The target is the archaeal cytotoxic translational repressor of a toxin-antitoxin stability system.

Target sequence: MSYNVLIAADAREYVSVLDEKSTRIVKENLRKLADDPYPRPKSGSGDQEKVVVDGEEIYRLHIGRTHTAFYDVLEGENEVRVVEIMDIDEAHRRYD

Starting antibody Fv, with its heavy chain (HC) and light chain (LC) each numbered sequentially: VH: QVQLVQSGSELKKPGASVKVSCKASEYTFNLYGINWVKQAPGQGFEWMGWIDTETGEPTYAQGFTGRFVFSLDTSVSTAYLQISSLKAEDTATYYCANFSYLYQHYWGQGTTVTVSS VL: DVVMTQTPPSLPVNPGEPASISCRSSQSHRYRLGFTKLHWYLQKPGQSPQLLIYKRSNRASGVPDRFSGSGSGTDFTLKISWVEAEDVGVYFCSQTYFDDITFGGGTKLEIK

Computed backbone of the complex, before any changes:
Amino acid sequence: MSYNVLIAADAREYVSVLDEKSTRIVKENLRKLADDPYPRPKSGSGDQEKVVVDGEEIYRLHIGRTHTAFYDVLEGENEVRVVEIMDIDEAHRRYD
Amino acid sequence: QVQLVQSGSELKKPGASVKVSCKASEYTFNLYGINWVKQAPGQGFEWMGWIDTETGEPTYAQGFTGRFVFSLDTSVSTAYLQISSLKAEDTATYYCANFSYLYQHYWGQGTTVTVSS
Amino acid sequence: DVVMTQTPPSLPVNPGEPASISCRSSQSHRYRLGFTKLHWYLQKPGQSPQLLIYKRSNRASGVPDRFSGSGSGTDFTLKISWVEAEDVGVYFCSQTYFDDITFGGGTKLEIK
């Protein structure tokens, strides 16, 4: 089952200030969420993770060693919504 | 520092149109989205939607998908809100705002549109 | 279809006293609260709104440390540890989920 990957304005703005190489890497990794947005602990690459913030489950995707995308999966709408992208140092300060 | 300067307040009759401008007075790289916000007299703020200044693609909130049009003129760093077929309920102060992910949120000074017969 | 309920609508305070303002979001089955971004703004008399607090608890540039934000889930609070005359104005919260923004109804802070 393939999902529509939607990118929030804040996340698009983050990507818009990246260099061309980083932009391609981020976009390529986000595209993969269309096919498999869920972590696979035993068979997956380990770059997707379910985390709990304020009692709610969210997902994050590690992109290289530099970027982290936070996303939601809306099964009823067949959508993956990338809500925020930040560098890994900021992500650690906020969620780890 | 980004500054958003809006056009002057207007008095209109029902059925007329109005076009509010929002000019970035100083160039910045954080002008990627212009939001429009309505504040009716004695009431709170109501988000109308936004326009992506890079692509020109507007997004409208529910309730603002008909008579309201967002547009750009990127050559003069200006966003526009056009309201057609004005009604008395459109009487409000309209703000443009930049809600950058860098959290340097800037609001224009507001433009009051008064619709009266 | 998120509604932000902000209390109180009016807040008279003596100078030097603390103040507290609350925002509560309604919930929709379509929204996940962990992704919501909650901000606080101040509109001083005759001025444009200015950002005070972003993402619940981060002070915007130039905002004094007597302003603090907190909360989680559906309940959020802005606190002023001591009120000064320059703090007069209308305070309002906003909640953002994805691209959707909802504002609270506002709180008018006044000096007694």
């Amino acid at each position: 089952m393939s999902y529509n990957v939607l990118i929030a304005a804040d996340a698009r703005e983050y990507v818009s200030v990246l260099d061309e190489k980083s932009t391609r890497i981020v976009k390529e990794n986000l595209r993969k969420l269309a096919d498999d947005p869920y972590p696979r602990p035993k068979s997956g690459s380990g770059d997707q993770e379910k985390v709990v913030v304020d009692g709610e489950e969210i997902y994050r995707l590690h992109i290289g060693r530099t970027h982290t995308a936070f996303y939601d999966v809306l099964e009823g709408e067949n959508e993956v919504r990338v809500v925020e992208i930040m560098d890994i140092d900021e992500a650690h300060r906020r969620y780890d | 520092q980004v500054q958003l300067v809006q056009s002057g307040s207007e008095l209109k009759k029902p059925g007329a149109s109005v076009k509010v401008s929002c000019k970035a007075s100083e160039y910045t790289f954080n002008l990627y989205g212009i939001n429009w916000v309505k504040q009716a007299p004695g009431q709170g703020f109501e988000w109308m939607g936004w326009i992506d200044t890079e692509t020109g693609e507007p997004t409208y909130a529910q309730g603002f998908t008909g008579r309201f049009v967002f547009s750009l003129d990127t050559s003069v760093s200006t966003a526009y809100l056009q309201i057609s077929s004005l009604k008395a309920e459109d009487t409000a102060t309209y703000y443009c705002a930049n809600f950058s992910y860098l959290y340097q949120h800037y609001w224009g000074q507001g433009t009051t549109v008064t619709v009266s017969s | 279809d998120v509604v932000m309920t902000q209390t109180p609508p009016s807040l008279p305070v003596n100078p030097g006293e603390p103040a507290s303002i609350s925002c509560r979001s309604s919930q929709s089955h379509r929204y996940r609260l962990g992704f919501t971004k909650l901000h606080w703004y101040l509109q001083k008399p005759g001025q444009s709104p200015q950002l005070l607090i972003y993402k619940r608890s981060n002070r915007a540039s130039g905002v004094p440390d007597r302003f603090s934000g907190s909360g989680s889930g559906t309940d959020f609070t802005l606190k002023i540890s001591w009120v000064e005359a320059e703090d007069v104005g209308v305070y309002f919260c906003s909640q953002t989920y994805f691209d959707d923004i909802t504002f609270g109804g506002g709180t008018k802070l006044e000096i007694k």

All structures and outcomes here are computed predictions, not laboratory measurements.

What happens if the starting design, our first baseline, takes LC Arg56Ile + LC Phe98Asn? The mutant ranks far lower. In the baseline, LC Arg56 forms a salt bridge with target Asp54, and LC Phe98 rests against target Leu6, Ile7, Ala8 and Arg81. Isoleucine has no charge to offer, and asparagine is a small, polar substitute for a ring on a largely hydrophobic patch. Either loss could matter, but the mutant cannot be placed reliably on the target.

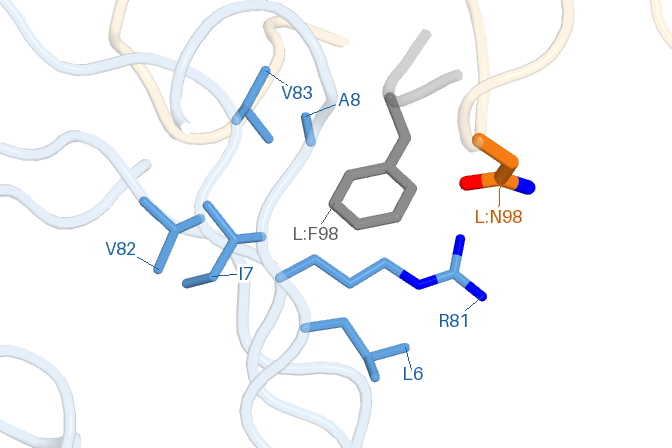
LC Phe98Asn, overlaid on the baseline pose near target Leu6, Ile7, Ala8 and Arg81, with the old side chain gray, the new one orange and target residues blue. In every panel, a dashed line is a polar contact in that particular model; the description keeps to bonds found in a majority of the models.

How about LC Tyr97Ala + LC Asp99Glu? This pair ranks lower. LC Tyr97 hydrogen-bonds to target Asp72, and LC Asp99 to the backbone of target Ala9. Alanine cannot make the first bond, and the longer glutamate may misplace the second, though no trustworthy pose is available to check.

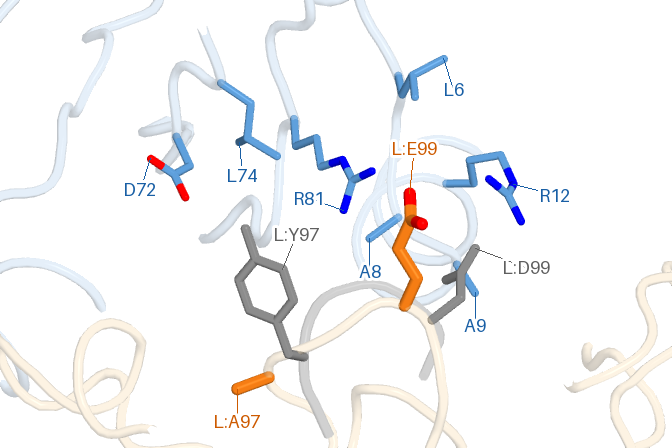
LC Tyr97Ala + LC Asp99Glu, overlaid on the baseline pose near target Ala9, Arg12 and Asp72.

What does LC Lys37Asp + LC Phe98Thr do? It ranks far lower, and its position on the target is uncertain. LC Lys37 pairs with target Asp10 and hydrogen-bonds to the backbone of target Val83. An aspartate would probably repel that acidic partner, while threonine covers much less surface than the ring of LC Phe98.

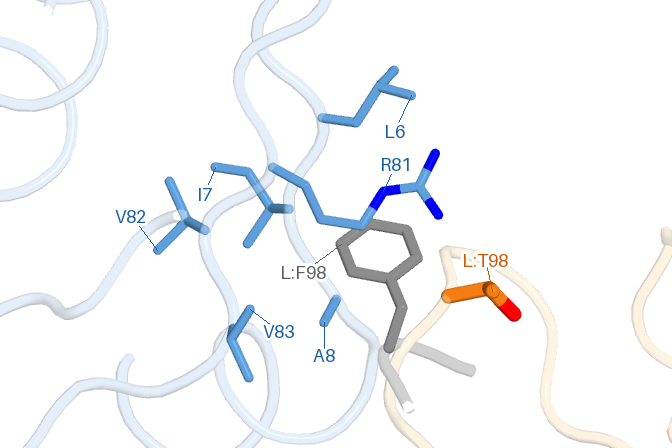
LC Phe98Thr beside target Leu6, Ile7, Ala8 and Arg81.

Where would you put HC Trp50Met + HC Ser100Tyr + HC Tyr103Asp + LC Leu33Trp? It ranks lower, so the starting design remains the baseline. There, HC Trp50 lies against target Ala9 and Arg12, HC Ser100 hydrogen-bonds to target Glu13, HC Tyr103 grazes target Asp10, and LC Leu33 leans on target Glu56. The new rings may crowd the target, and the new aspartate may repel its Asp10. Without a dependable pose, these possibilities cannot be separated.

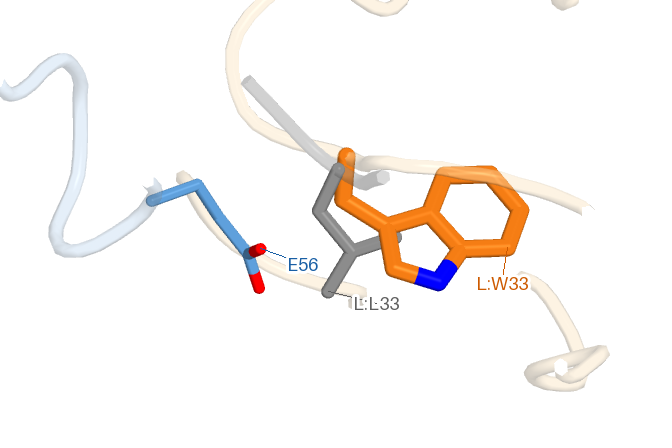
LC Leu33Trp next to target Glu56.

And HC Tyr101Ala + LC Leu33Thr? This mutant ranks higher and becomes the baseline. HC Ala101 gives up the tyrosine's packing against target Glu13, but keeps the backbone hydrogen bond to it and still touches target Asp10. Where leucine merely rested on target Glu56, LC Thr33 hydrogen-bonds to it through both side chain and backbone, and the backbone of LC Gly34 joins in. A hydroxyl plausibly suits this acidic neighbor better than a hydrocarbon, although neither swap is tested alone.

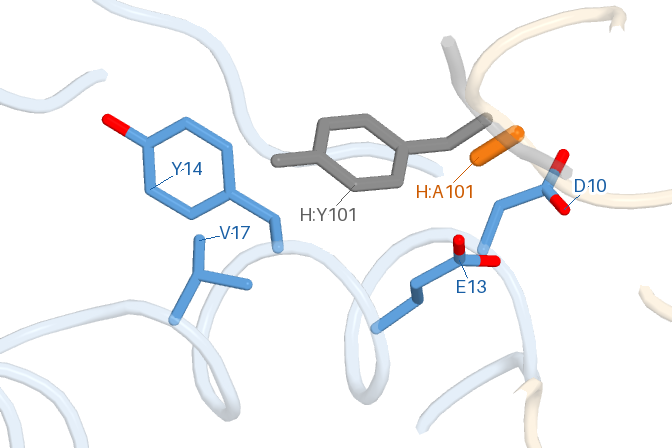
HC Tyr101Ala among target Asp10, Glu13, Tyr14 and Val17.

What follows from HC Ala101Tyr + LC Arg32Lys? The rank is about the same, and the baseline stays. The restored tyrosine adds packing against target Glu13 and Tyr14. Like arginine, LC Lys32 bonds to the backbone of target Glu57 and forms a salt bridge with target Asp72. LC Thr33 gains a hydrogen bond to target Asp54, while LC Gly34 loses its bond to target Glu56, so the changes may roughly cancel.

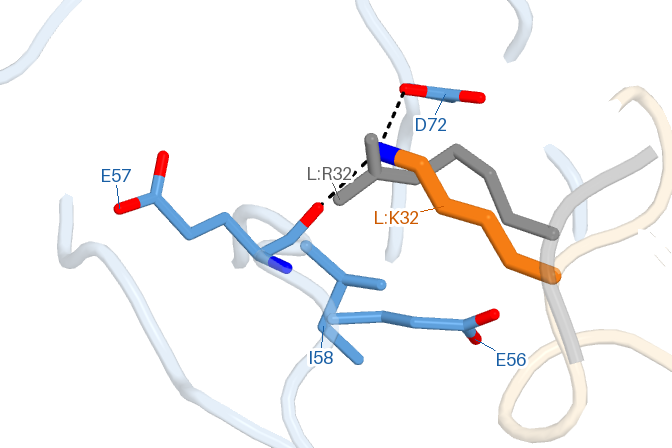
LC Arg32Lys with target Glu56, Glu57, Ile58 and Asp72.

What if those swaps come within a larger set, HC Ala101Tyr + LC Arg32Lys + LC Asp99Val + LC Ile101Thr? Now the mutant ranks higher, and all four are carried forward. HC Tyr101 again lies against target Glu13, and LC Lys32 keeps the links to target Glu57 and Asp72 while touching Ile58. LC Val99 loses the aspartate's bond to target Ala9, and neither it nor LC residue 101, old or new, touches the target consistently.

The pose shifts, however. HC Glu54 gains a salt bridge with target Arg12, and HC Leu102 gains packing and a backbone hydrogen bond with target Glu13. Meanwhile LC Gly34 lets go of target Glu56, and LC Phe35 of target Tyr71 and Asp72. Comparison with the previous mutant points to one or both of the two added swaps, perhaps acting through the way the antibody sits.

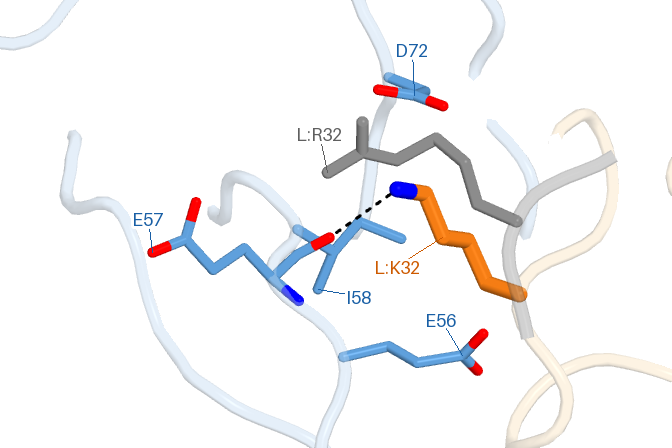
LC Arg32Lys near target Glu56, Glu57, Ile58 and Asp72.

How does HC Asp52Tyr + LC Lys32Ile fare? It ranks far lower than the new baseline. HC Tyr52 still packs and hydrogen-bonds with target Arg12, but the aspartate's salt bridge is gone. LC Ile32 touches target Val53, Glu56 and Ile58, yet cannot reproduce the lysine's bonds to target Glu57 and Asp72. Despite some new contacts elsewhere, neutral side chains appear to be poor compensation for these charge pairs.

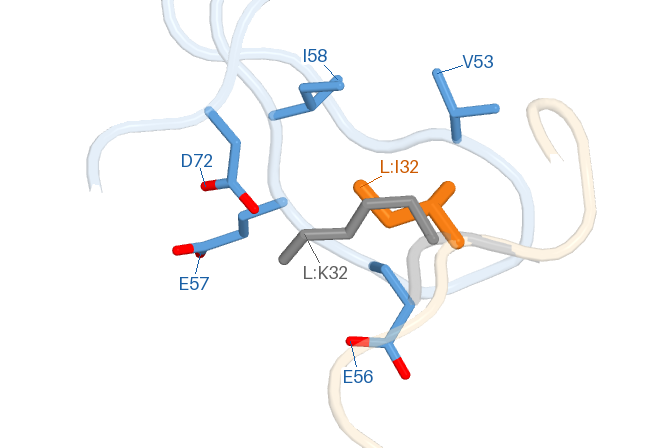
LC Lys32Ile amid target Val53, Glu56, Glu57, Ile58 and Asp72.

What would you expect of LC Gly34His + LC Tyr97Met? The result is a far lower rank. In this baseline, the backbone of LC Gly34 hydrogen-bonds to target Arg94, and LC Tyr97 sits against target Val83. Histidine instead touches target Val53 and bonds to target Glu56 and Tyr95, while methionine finds no lasting partner. The salt bridge from HC Glu54 to target Arg12 also disappears. Added bulk at one position or the missing ring at the other may unsettle the wider fit.

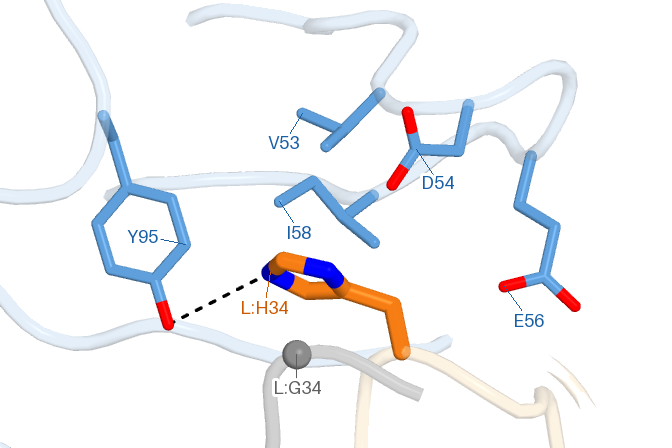
LC Gly34His with target Val53, Glu56 and Tyr95.

Where does HC Leu102Gln + LC Asp100Ile land? It ranks higher, and both swaps join the baseline. HC Gln102 keeps the backbone hydrogen bond to target Glu13 but not the leucine's packing. LC residue 100 has no persistent target contact before or after, and HC Ser100 and HC Tyr101 lose their hydrogen bonds to target Glu13. The contacts do not explain the gain. One possibility is that shedding a negative charge helps against so acidic a surface.

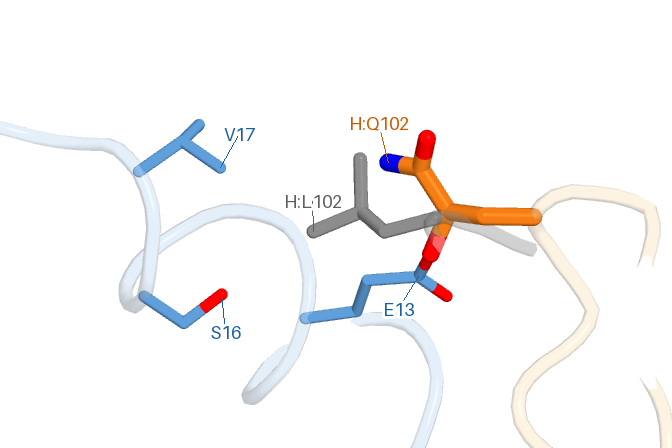
HC Leu102Gln beside target Glu13, Ser16 and Val17.

What about LC Tyr31Gly + LC Phe98Tyr? This one ranks far lower. LC residue 31 only brushes target Glu56 in either form. LC Tyr98 still meets target Leu6, Ala8 and Arg81, but no longer Ile7. The added hydroxyl may fit that patch badly, or glycine may loosen the first LC binding loop. New bonds from LC Arg30 and LC Tyr97 to target Asp72 do not rescue the mutant.

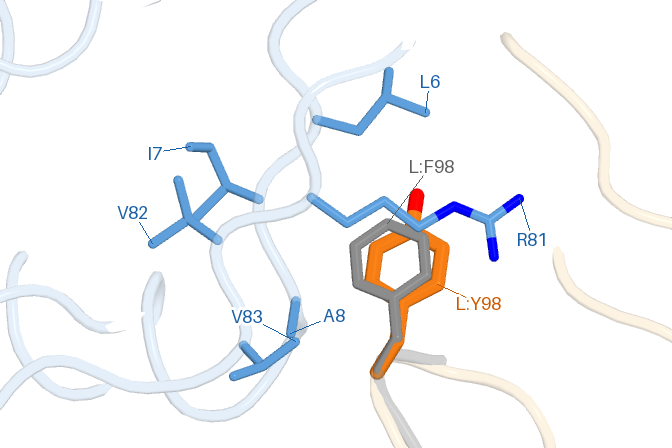
LC Phe98Tyr against target Leu6, Ile7, Ala8 and Arg81.

How would HC Tyr101Phe + LC Gly34Tyr compare? It ranks far below the baseline. HC Tyr101 by now hardly reaches target Glu13, whereas phenylalanine makes a backbone hydrogen bond to it. LC Tyr34 behaves like the earlier histidine, exchanging glycine's bond to target Arg94 for contacts with target Val53, Glu56 and Tyr95. The repetition suggests that a ring is unwelcome here even when it adds contacts, though each comes with a second swap.

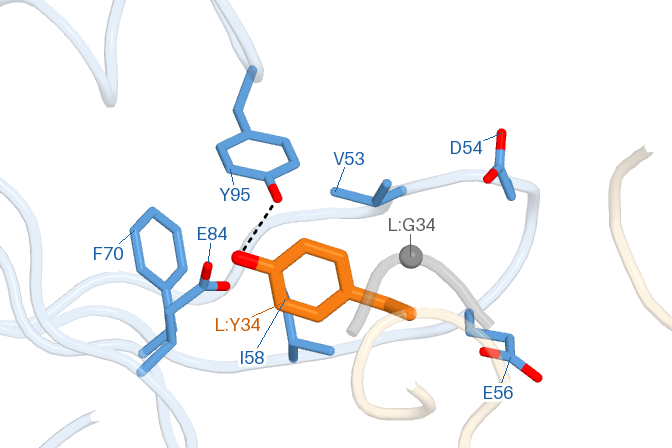
LC Gly34Tyr among target Val53, Glu56, Ile58 and Tyr95.

What comes of HC Tyr101Lys + LC Lys32Asp? The pair ranks far lower. HC Lys101 skims target Glu13 much as tyrosine does. LC Asp32 loses the lysine's hold on target Glu57 and Ile58, and neighboring LC Thr33 loses its hydrogen bonds to target Glu56. LC Arg30 takes up contacts with target Glu57 and Asp72, which fits the idea that this acidic region attracts a positive side chain and repels a negative one.

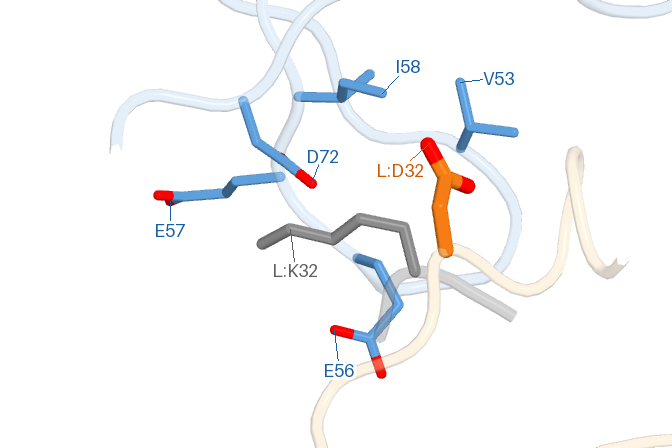
LC Lys32Asp near target Glu56, Glu57, Ile58 and Asp72.

And if the swaps are LC Thr33Lys + LC Phe98Thr? The mutant ranks far lower, with no reliable placement. Lysine might seem a natural partner for target Glu56, but its long side chain may not reproduce the close hydrogen bonding of LC Thr33. The other swap again removes the ring that covers target Leu6, Ile7 and Ala8, so the lysine's own effect is unknown.

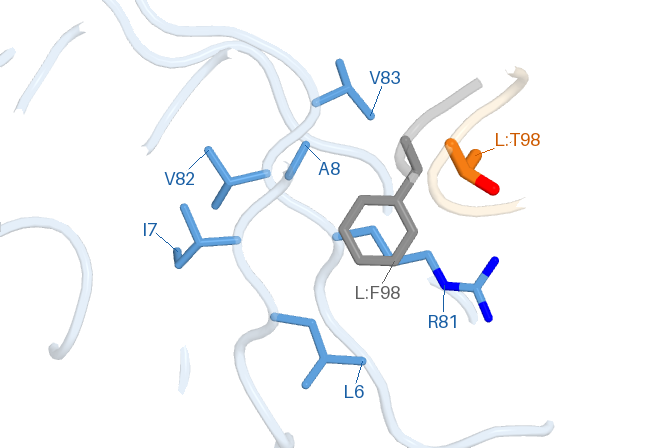
LC Phe98Thr, overlaid on the baseline pose near target Leu6, Ile7, Ala8 and Arg81.

What is your guess for HC Tyr101Leu + LC Phe98Leu? Its rank is far lower, and its pose is unresolved. HC Tyr101 has little direct contact to lose, whereas LC Phe98 spans target Leu6, Ile7, Ala8 and Arg81. Leucine keeps the hydrophobic character, so the flat shape of phenylalanine may matter too, although a structural role for the HC tyrosine is also possible.

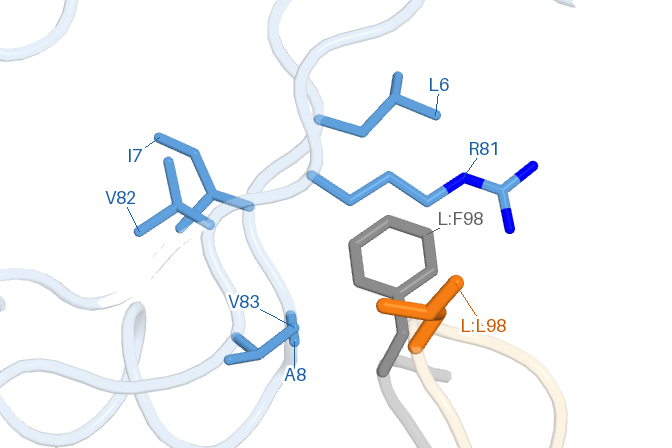
LC Phe98Leu with target Leu6, Ile7, Ala8 and Arg81.

How does HC Tyr101His + LC Tyr97Thr turn out? It ranks far lower. In the baseline, HC Tyr101 lightly touches target Glu13 and LC Tyr97 rests on target Val83. Threonine may be too short to reach that valine, and either tyrosine may help shape its loop, but the modelled complex is too uncertain to show new contacts.

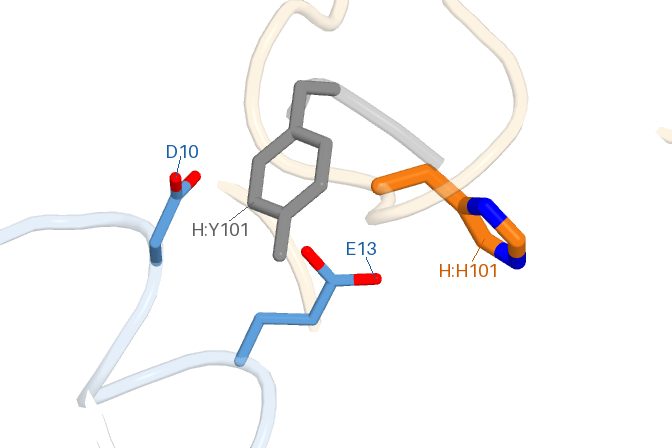
HC Tyr101His beside target Asp10 and Glu13.

The best design overall ranks far higher than the start and has a confidently predicted interface. It carries HC Leu102Gln + LC Arg32Lys + LC Leu33Thr + LC Asp99Val + LC Asp100Ile + LC Ile101Thr, with HC residue 101 back at its original tyrosine.

Final sequence: VH: QVQLVQSGSELKKPGASVKVSCKASEYTFNLYGINWVKQAPGQGFEWMGWIDTETGEPTYAQGFTGRFVFSLDTSVSTAYLQISSLKAEDTATYYCANFSYQYQHYWGQGTTVTVSS VL: DVVMTQTPPSLPVNPGEPASISCRSSQSHRYKTGFTKLHWYLQKPGQSPQLLIYKRSNRASGVPDRFSGSGSGTDFTLKISWVEAEDVGVYFCSQTYFVITTFGGGTKLEIK

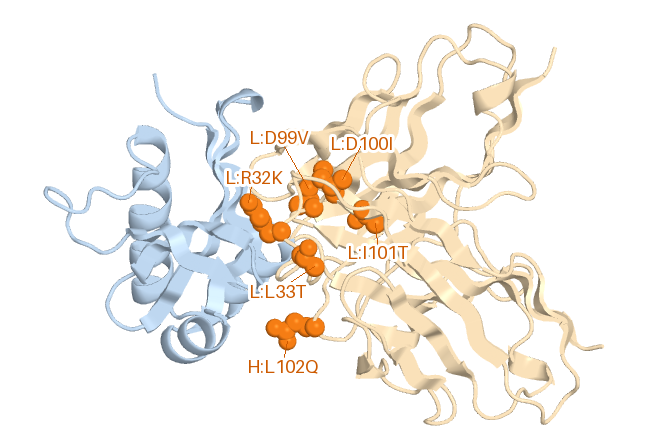
The whole final complex, with the target pale blue, the antibody pale orange and side chains that differ from the start as orange spheres.

So what does this target want from a binder? Along its acidic stretch around Glu56 and Glu57, the predictions favor a positive side chain at LC 32, a small hydrogen-bonding threonine at LC 33 and glycine at LC 34. Beside them, LC Phe35 covers target Val53, Ile58, Phe70 and Val83, though no swap tests it. They also favor keeping LC Phe98 on the patch at target Leu6, Ile7 and Ala8, and LC Tyr97 against target Val83.

Complementary charges surround this packing in the modelled interface: LC Lys37 meets target Asp10 and Glu84, while HC Asp52 and HC Glu54 meet target Arg12. HC Gln102 holds target Glu13 through its backbone. The top-ranked design also has hydrophobic residues in place of the aspartates at LC 99 and 100, with LC Val99 now touching target Ala8.

The predictions disfavor acids at LC 32 or 37, neutralizing LC 32 and HC 52 together, rings at LC 34, and every replacement tried at LC 97 or 98, even tyrosine for phenylalanine. Because the swaps always come in groups, these preferences are inferences, best supported where the same pattern recurs with different partners.